# Side-chain replacements in a minibinder against a Streptomyces DUF3349 protein

Target, a DUF3349 domain-containing protein from Streptomyces (possibly one domain of it): MVQQLRLVFPSGMDESDDDYLPLLVILDPLLSDEHLGVVVEAAFGIDRHLVRNQAAAALSVKAPAPEAVERLHTRMTACGWSIVDDE

Starting minibinder, 93 residues: SIIAEKAKIFRKKVREIIEKAVKEGKLKIEPEDVEVLVDIHEEAFIKYLEEGLSEKEFYKFINEETAEYNVKIDPEQLQPVMISAWSVAEKLN

Predicted starting complex, target first:
Amino acid sequence: MVQQLRLVFPSGMDESDDDYLPLLVILDPLLSDEHLGVVVEAAFGIDRHLVRNQAAAALSVKAPAPEAVERLHTRMTACGWSIVDDE
Amino acid sequence: SIIAEKAKIFRKKVREIIEKAVKEGKLKIEPEDVEVLVDIHEEAFIKYLEEGLSEKEFYKFINEETAEYNVKIDPEQLQPVMISAWSVAEKLN
């Protein structure tokens, strides 16, 4: 998964990116809470506890627009993103 | 009970975290809401001990309760408070 994220975001990503919270919404159903933090930290260098907190916010008080999530998911699929349970 | 004793310790430490953040100007909150925020964190801790919340679920519960009780707070200012509170909660478990 880390390698796939780097292919979608070849210049990296940080917390200020408009796609950051939408990405956490997309990844949430795919990864355990622990793995979500570890994977995003490995891919982009964002502290895993901060990632877990920001994911909680993205699912509650800072939910991104559904259209932003859908646009990112479409772009990721176009980049060859695929869901593999055992990666 | 063990839960009641741990909750007392947790509540004290979280109050110190919140009061320090307010004093340093890092958390802007109405004075009457400070105790509400402390109550919410204690509730999250008890739920964590009783139900085994993950770190993300602990944060999500606090976010949802602050919204439910109309605590006027910037989510970004609450973020470091919750992360510090999680560290305390994890150590007490």
């Amino acid at each position: 998964m880390v390698q796939q994220l780097r292919l979608v975001f070849p210049s990296g990503m940080d917390e200020s990116d408009d796609d950051y919270l939408p990405l956490l919404v997309i990844l949430d159903p795919l990864l355990s809470d622990e793995h979500l933090g570890v994977v995003v930290e490995a891919a982009f260098g964002i502290d895993r506890h901060l990632v877990r907190n920001q994911a909680a916010a993205a699912l509650s008080v800072k939910a991104p627009a559904p259209e932003a999530v859908e646009r990112l998911h479409t772009r990721m699929t176009a980049c060859g993103w695929s869901i593999v349970d055992d990666e | 009970s063990i839960i009641a004793e741990k909750a007392k310790i947790f509540r004290k430490k979280v109050r110190e975290i919140i009061e320090k953040a307010v004093k340093e100007g890092k958390l802007k909150i109405e004075p009457e809401d400070v105790e509400v925020l402390v109550d919410i964190h204690e509730e999250a801790f008890i739920k964590y001990l009783e139900e085994g919340l993950s770190e993300k679920e602990f944060y999500k519960f606090i976010n949802e309760e602050t919204a439910e009780y109309n605590v006027k707070i910037d989510p970004e200012q609450l973020q470091p408070v919750m992360i510090s509170a999680w560290s305390v909660a994890e150590k007490l478990n």

The site was a mostly helical surface of the target, comprising acidic Asp28 and Asp33, a stretch from His49 to Leu59, and a loop bearing Ser60, Val61 and Lys62. The binder faced it with helix 3, the preceding loop residue Ser54, and helix 4. All structures and binding effects described here were computed, and none was tested by experiment.

Every replacement was made in the binder. Each variant was built on and compared with the current lead, which was initially the starting design.

## 1. p.Glu57Ala + p.Glu76Arg

This variant ranked far lower than the starting design. Binder Glu57 had lain near the like-charged target Asp33, while binder Glu76 had formed a salt bridge with target Lys62. Arginine would turn that attraction into repulsion, but the variant could not be placed reliably on the target, and neither replacement could be blamed individually.

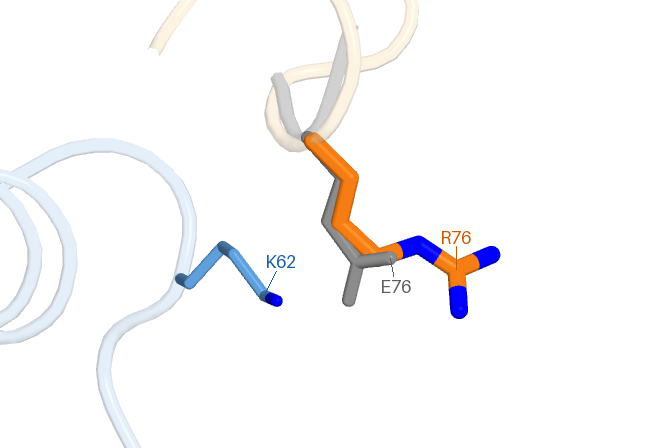
The p.Glu76Arg replacement beside target Lys62, with the variant overlaid on the earlier pose (old side chain gray, new one orange, target residues blue). In every panel, a dashed line is a polar contact in that particular model; the description keeps to bonds found in a majority of the models.

## 2. p.Lys56Glu

Predicted binding was much weaker with glutamate at position 56. The binder's lysine, in helix 3, had formed salt bridges with target Asp28 and Asp33 and rested against Ala55, Ala56 and Leu59. No dependable binding mode emerged, probably because the replacement brought a negative charge to an already acidic patch.

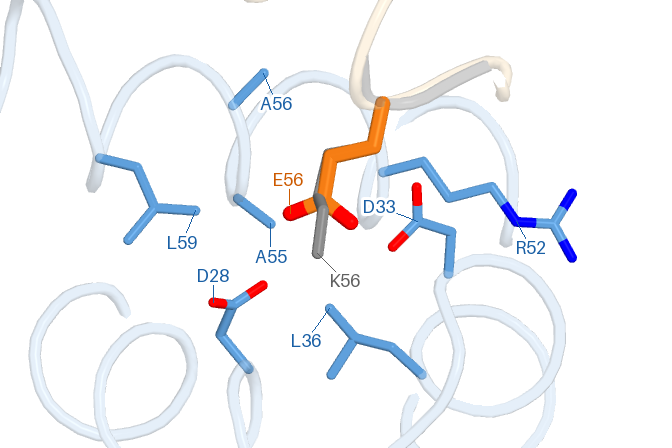
The p.Lys56Glu replacement overlaid on the earlier pose, near target Asp28, Asp33, Ala55, Ala56 and Leu59.

## 3. p.Ser54Arg

Arginine at position 54 ranked far below the current lead. Binder Ser54 had sat against target Asp33 and hydrogen-bonded to it. Although arginine complements aspartate in charge, the modeled complex became uncertain. A small hydroxyl group may have suited this close approach better than a long, bulky side chain.

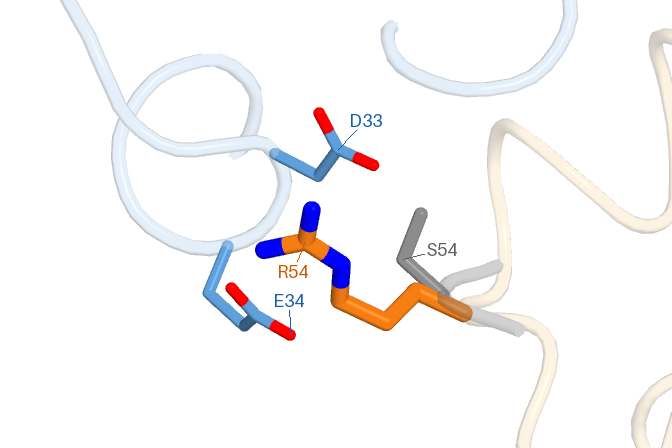
The p.Ser54Arg replacement with target Asp33 and Glu34.

## 4. p.Asn63Asp

This replacement made predicted binding far weaker. Binder Asn63, in helix 3, had hydrogen-bonded to target Ser60 and touched Val61, whereas the variant had no well-defined placement. Aspartate has nearly the same shape as asparagine, so the likely problem was a charge that would be costly to bury beside valine.

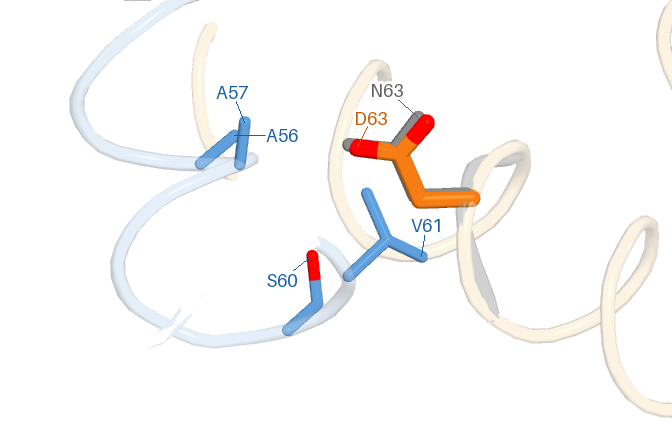
The p.Asn63Asp replacement overlaid on the earlier pose, near target Ala56, Ala57, Ser60 and Val61.

## 5. p.Tyr59Gln

The glutamine variant fell far down the ranking. Binder Tyr59 had lain against target Arg52 and Asn53, where an aromatic ring can offer a broad face to flat polar groups. Glutamine is narrower and more flexible, and the loss of that face may explain why no convincing complex was obtained.

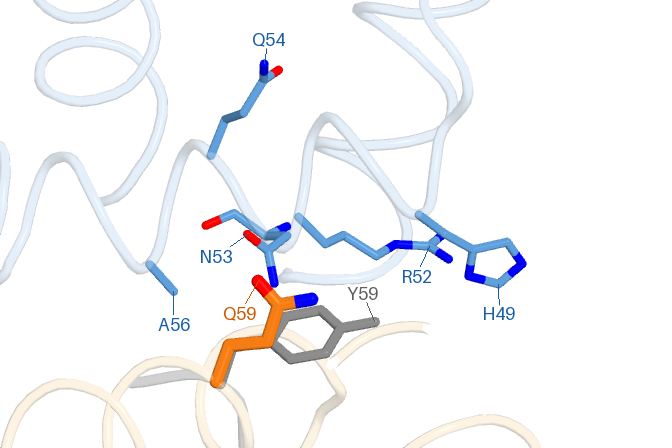
The p.Tyr59Gln replacement overlaid on the earlier pose, with target Arg52, Asn53 and their neighbors.

## 6. p.Met82Trp

With tryptophan at position 82, predicted binding was much weaker. Binder Met82, in helix 4, had only grazed target Asn53, and the variant's position on the target was unresolved. Losing so slight a contact hardly explained the result, although the rigid indole ring may have been too large to accommodate.

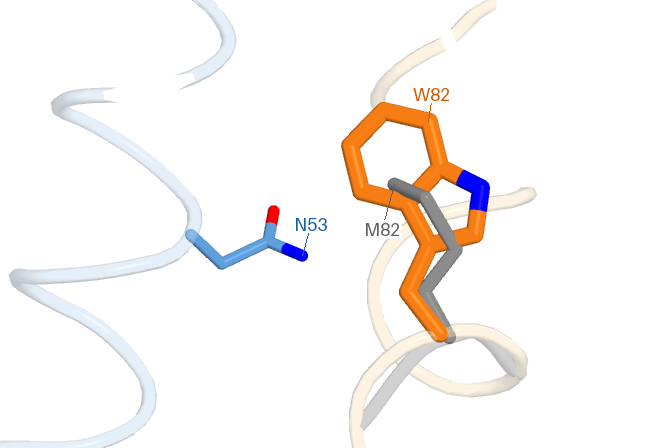
The p.Met82Trp replacement overlaid on the earlier pose, beside target Asn53.

## 7. p.Tyr59Gly + p.Asn63Ser

Together these replacements ranked far lower, leaving the starting design as the current lead. Glycine removed the binder ring that had covered target Arg52 and Asn53, and serine shortened the side chain that had reached target Ser60 and Val61. No reliable arrangement was found. This agreed with variant 5 on the value of tyrosine, but did not separate the two changes.

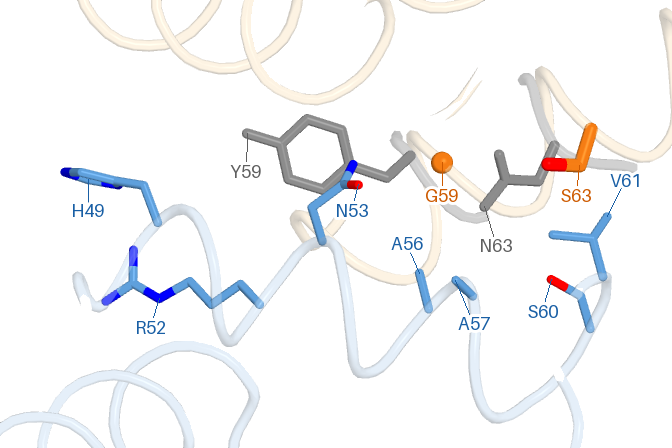
The p.Tyr59Gly + p.Asn63Ser replacements with target Arg52, Asn53, Ser60 and Val61.

## 8. p.Glu57Asp + p.Glu64Leu

Predicted binding was essentially unchanged, and the pair was not kept. The shorter binder Asp57 no longer sat near target Asp33, and Leu64 settled against target Ser60, which Glu64 had merely brushed. Meanwhile, binder Lys60 lost its contact with target Leu59. These small gains and losses may have cancelled.

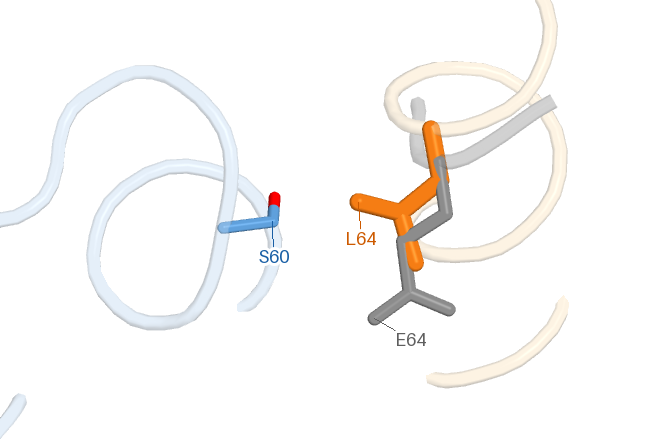
The p.Glu64Leu replacement beside target Ser60.

## 9. p.Val22Ile + p.Met82Gln

This variant ranked higher and became the current lead. Binder position 22, in helix 1, made no lasting target contact as either valine or isoleucine. Gln82 hydrogen-bonded to target Asn53, which methionine had scarcely reached, and binder Gln79 gained a hydrogen bond to the same residue. Amides pair well because each can both donate and accept. This offered a plausible explanation, although neither replacement was tested alone.

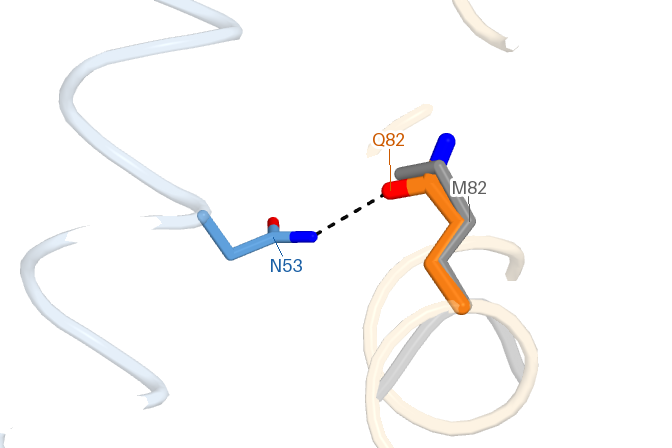
The p.Met82Gln replacement beside target Asn53.

## 10. p.Lys56Gly + p.Asn63Ser

Predicted binding was far weaker than for the current lead. Glycine removed the binder's salt bridges to target Asp28 and Asp33 along with the neighboring nonpolar contacts, while serine again altered the residue facing target Ser60 and Val61. The complex could not be modeled with confidence. Loss of the lysine was a likely cause in light of variant 2, but serine may have contributed.

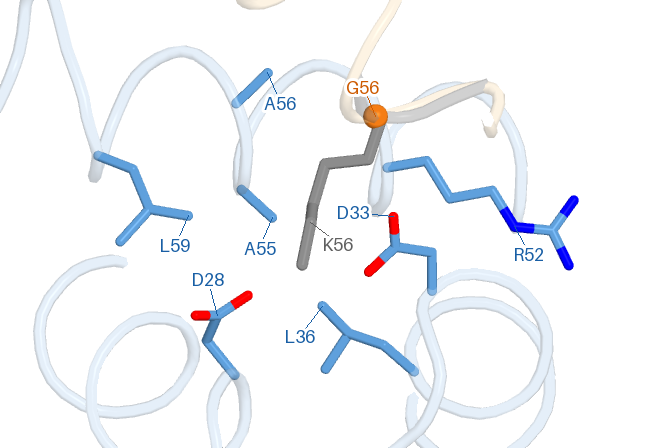
The p.Lys56Gly replacement overlaid on the earlier pose, near target Asp28, Asp33, Ala55, Ala56 and Leu59.

## 11. p.Pro75Tyr

Tyrosine at position 75 gave stronger predicted binding and was carried forward. Binder Pro75, in helix 4, had touched target Val61 and Lys62, while the tyrosine rested on Val61 alone. The contacts therefore did not explain the gain by themselves. The larger ring may have covered the nonpolar valine more fully.

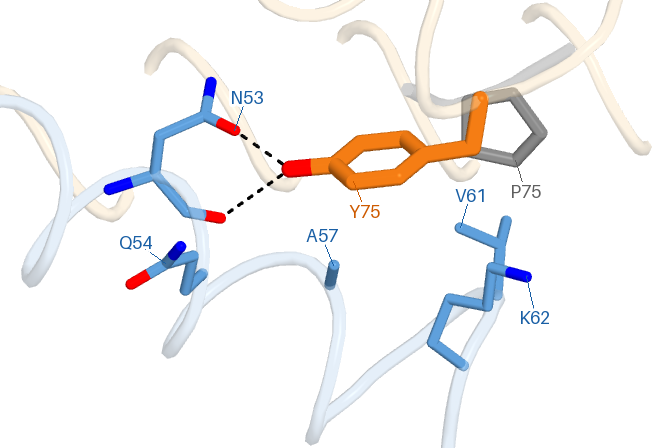
The p.Pro75Tyr replacement with target Val61, Lys62 and nearby residues.

## 12. p.Glu57Leu

The leucine variant ranked far lower. Binder Glu57 had shown only an apparently unfavorable approach to target Asp33, yet replacing it left no trustworthy binding mode, a result the contacts did not explain. Aspartate had been tolerated in variant 8 and alanine had been part of the low-ranking variant 1, so an acidic or polar residue may have been needed here.

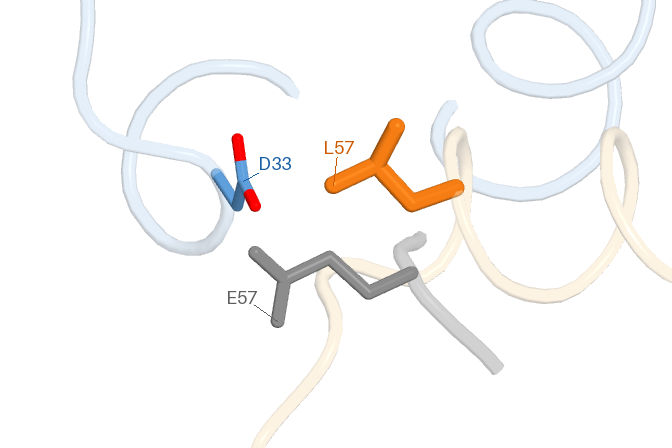
The p.Glu57Leu replacement overlaid on the earlier pose, beside target Asp33.

## 13. p.Lys60Trp

Predicted binding became much weaker with this replacement. In the current lead, binder Lys60 lay against target Ala56 and Leu59, presumably through the hydrocarbon part of its side chain. Tryptophan also offers nonpolar surface, but its placement on the target was uncertain. A slender, flexible chain may have fitted where a rigid ring could not.

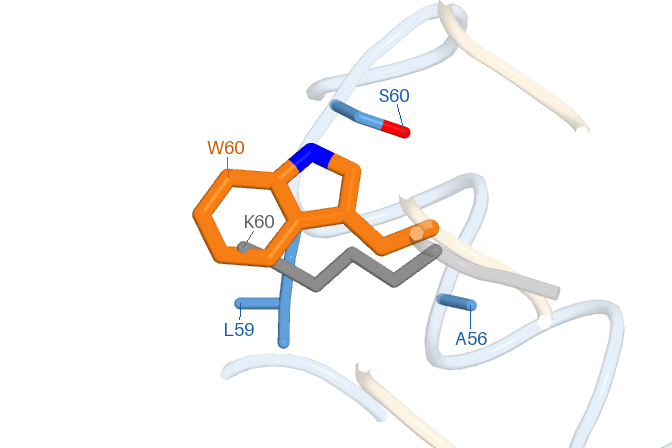
The p.Lys60Trp replacement with target Ala56, Leu59 and Ser60.

## 14. p.Glu55Gln

This variant ranked lower and was set aside. Binder Glu55 had formed a salt bridge with target Arg52 and a hydrogen bond with His49. Neutral Gln55 lost both, still touched Arg52, and made a backbone hydrogen bond to target Asp33. Binder Lys56 and Tyr59 also gained contacts, but Ser54 lost its hold on Asp33. The new contacts apparently did not compensate for the lost charge pairing and hydrogen bonds.

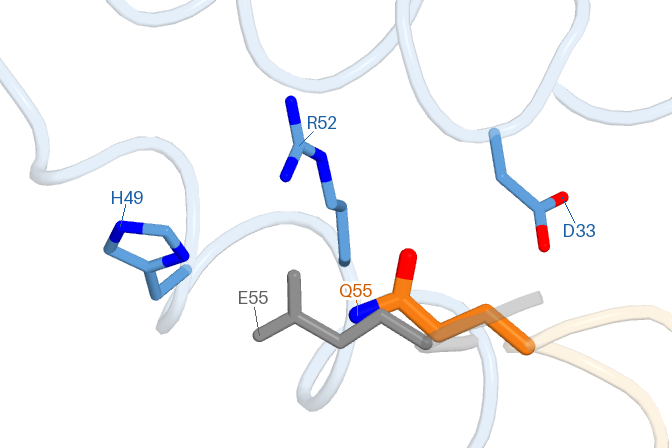
The p.Glu55Gln replacement with target Asp33, His49 and Arg52.

## 15. p.Lys60His + p.Glu64Gly

The pair made predicted binding far weaker. Binder His60 only skimmed target Ala56 and no longer reached Leu59, while Gly64 lost the faint contact with target Ser60. The binder shifted, and its Asn63 lost the hydrogen bond to Ser60. A poorly fitting ring at position 60 would agree with variant 13, but glycine could also have destabilized helix 3.

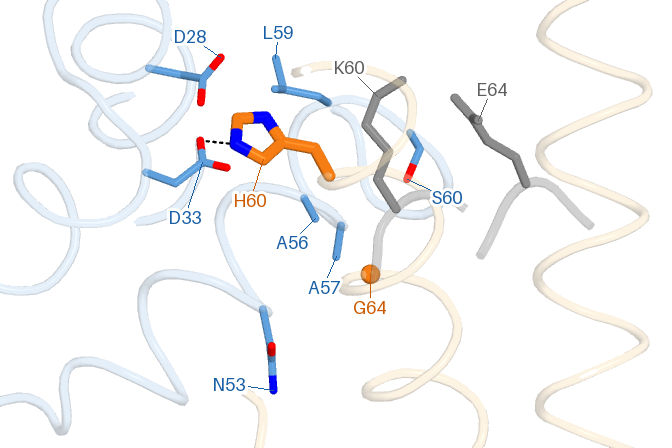
The p.Lys60His + p.Glu64Gly replacements with target Ala56, Leu59, Ser60 and surrounding residues.

## 16. p.Asn63Leu

The leucine variant ranked higher and became the current lead. Binder Leu63 gave up the hydrogen bond to target Ser60, but kept the Val61 contact and added Ala56 and Ala57. Binder Glu64 came to rest on Ser60, while Ile83 lost contact with target Asn53. Taken with the aspartate result, this suggested that the patch rewarded nonpolar burial more than hydrogen bonding.

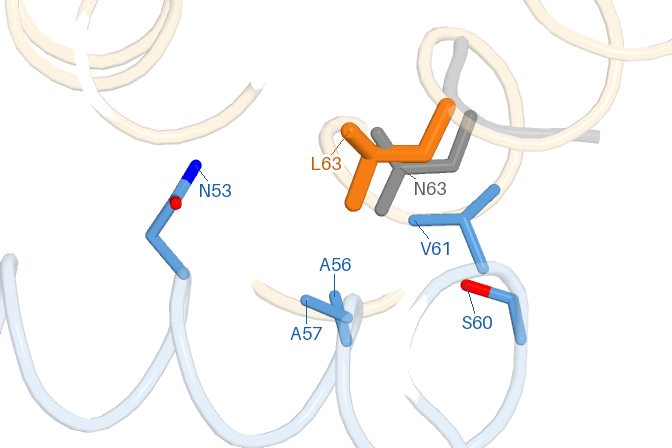
The p.Asn63Leu replacement with target Ala56, Ala57, Ser60 and Val61.

## The best design and the target's preferences

Variant 16 was the best design overall, carrying p.Val22Ile + p.Asn63Leu + p.Pro75Tyr + p.Met82Gln. It ranked far higher than the start, and its predicted interface was confident.

Final sequence: SIIAEKAKIFRKKVREIIEKAIKEGKLKIEPEDVEVLVDIHEEAFIKYLEEGLSEKEFYKFILEETAEYNVKIDYEQLQPVQISAWSVAEKLN

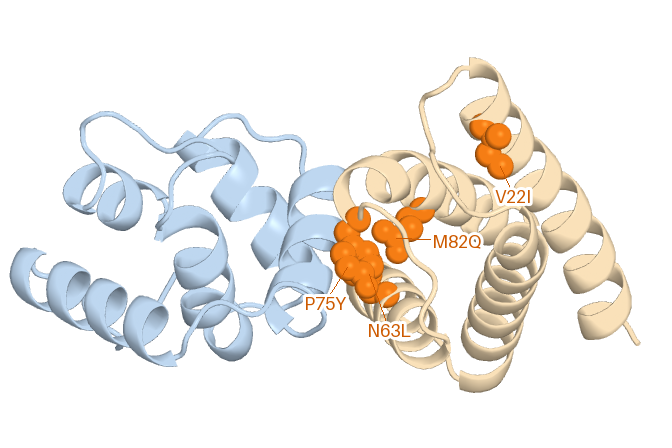
The final complex, with the target pale blue, the binder pale orange and the side chains that differ from the start as orange spheres.

The predictions favored complementary charges at one end of the site: binder Lys56 against target Asp28 and Asp33, and binder Glu55 against target Arg52 and His49. They also favored a small hydrogen-bonding Ser54 beside target Asp33, an aromatic Tyr59 over target Arg52 and Asn53, and a flexible Lys60 along target Ala56 and Leu59.

Around target Val61, they favored nonpolar surface from binder Leu63, which also covered target Ala56 and Ala57, and from Tyr75, which touched target Lys62 as well in the final model. Binder Glu76 kept its salt bridge to Lys62 but was never varied alone. Binder Gln79 and Ile83, contacting target Asn53 and His49/Leu50 respectively, were never varied. Support for Gln82 was tentative, because it arrived with Ile22 and the hydrogen bonds to target Asn53 were not evident in the final model.

The predictions disfavored reversing the charge at binder position 56, neutralizing position 55, putting aspartate at 63, or giving up the ring at 59. They also argued against arginine at 54, tryptophan at 60 or 82, and leucine at 57, where an acidic residue remained the safer choice despite its proximity to target Asp33.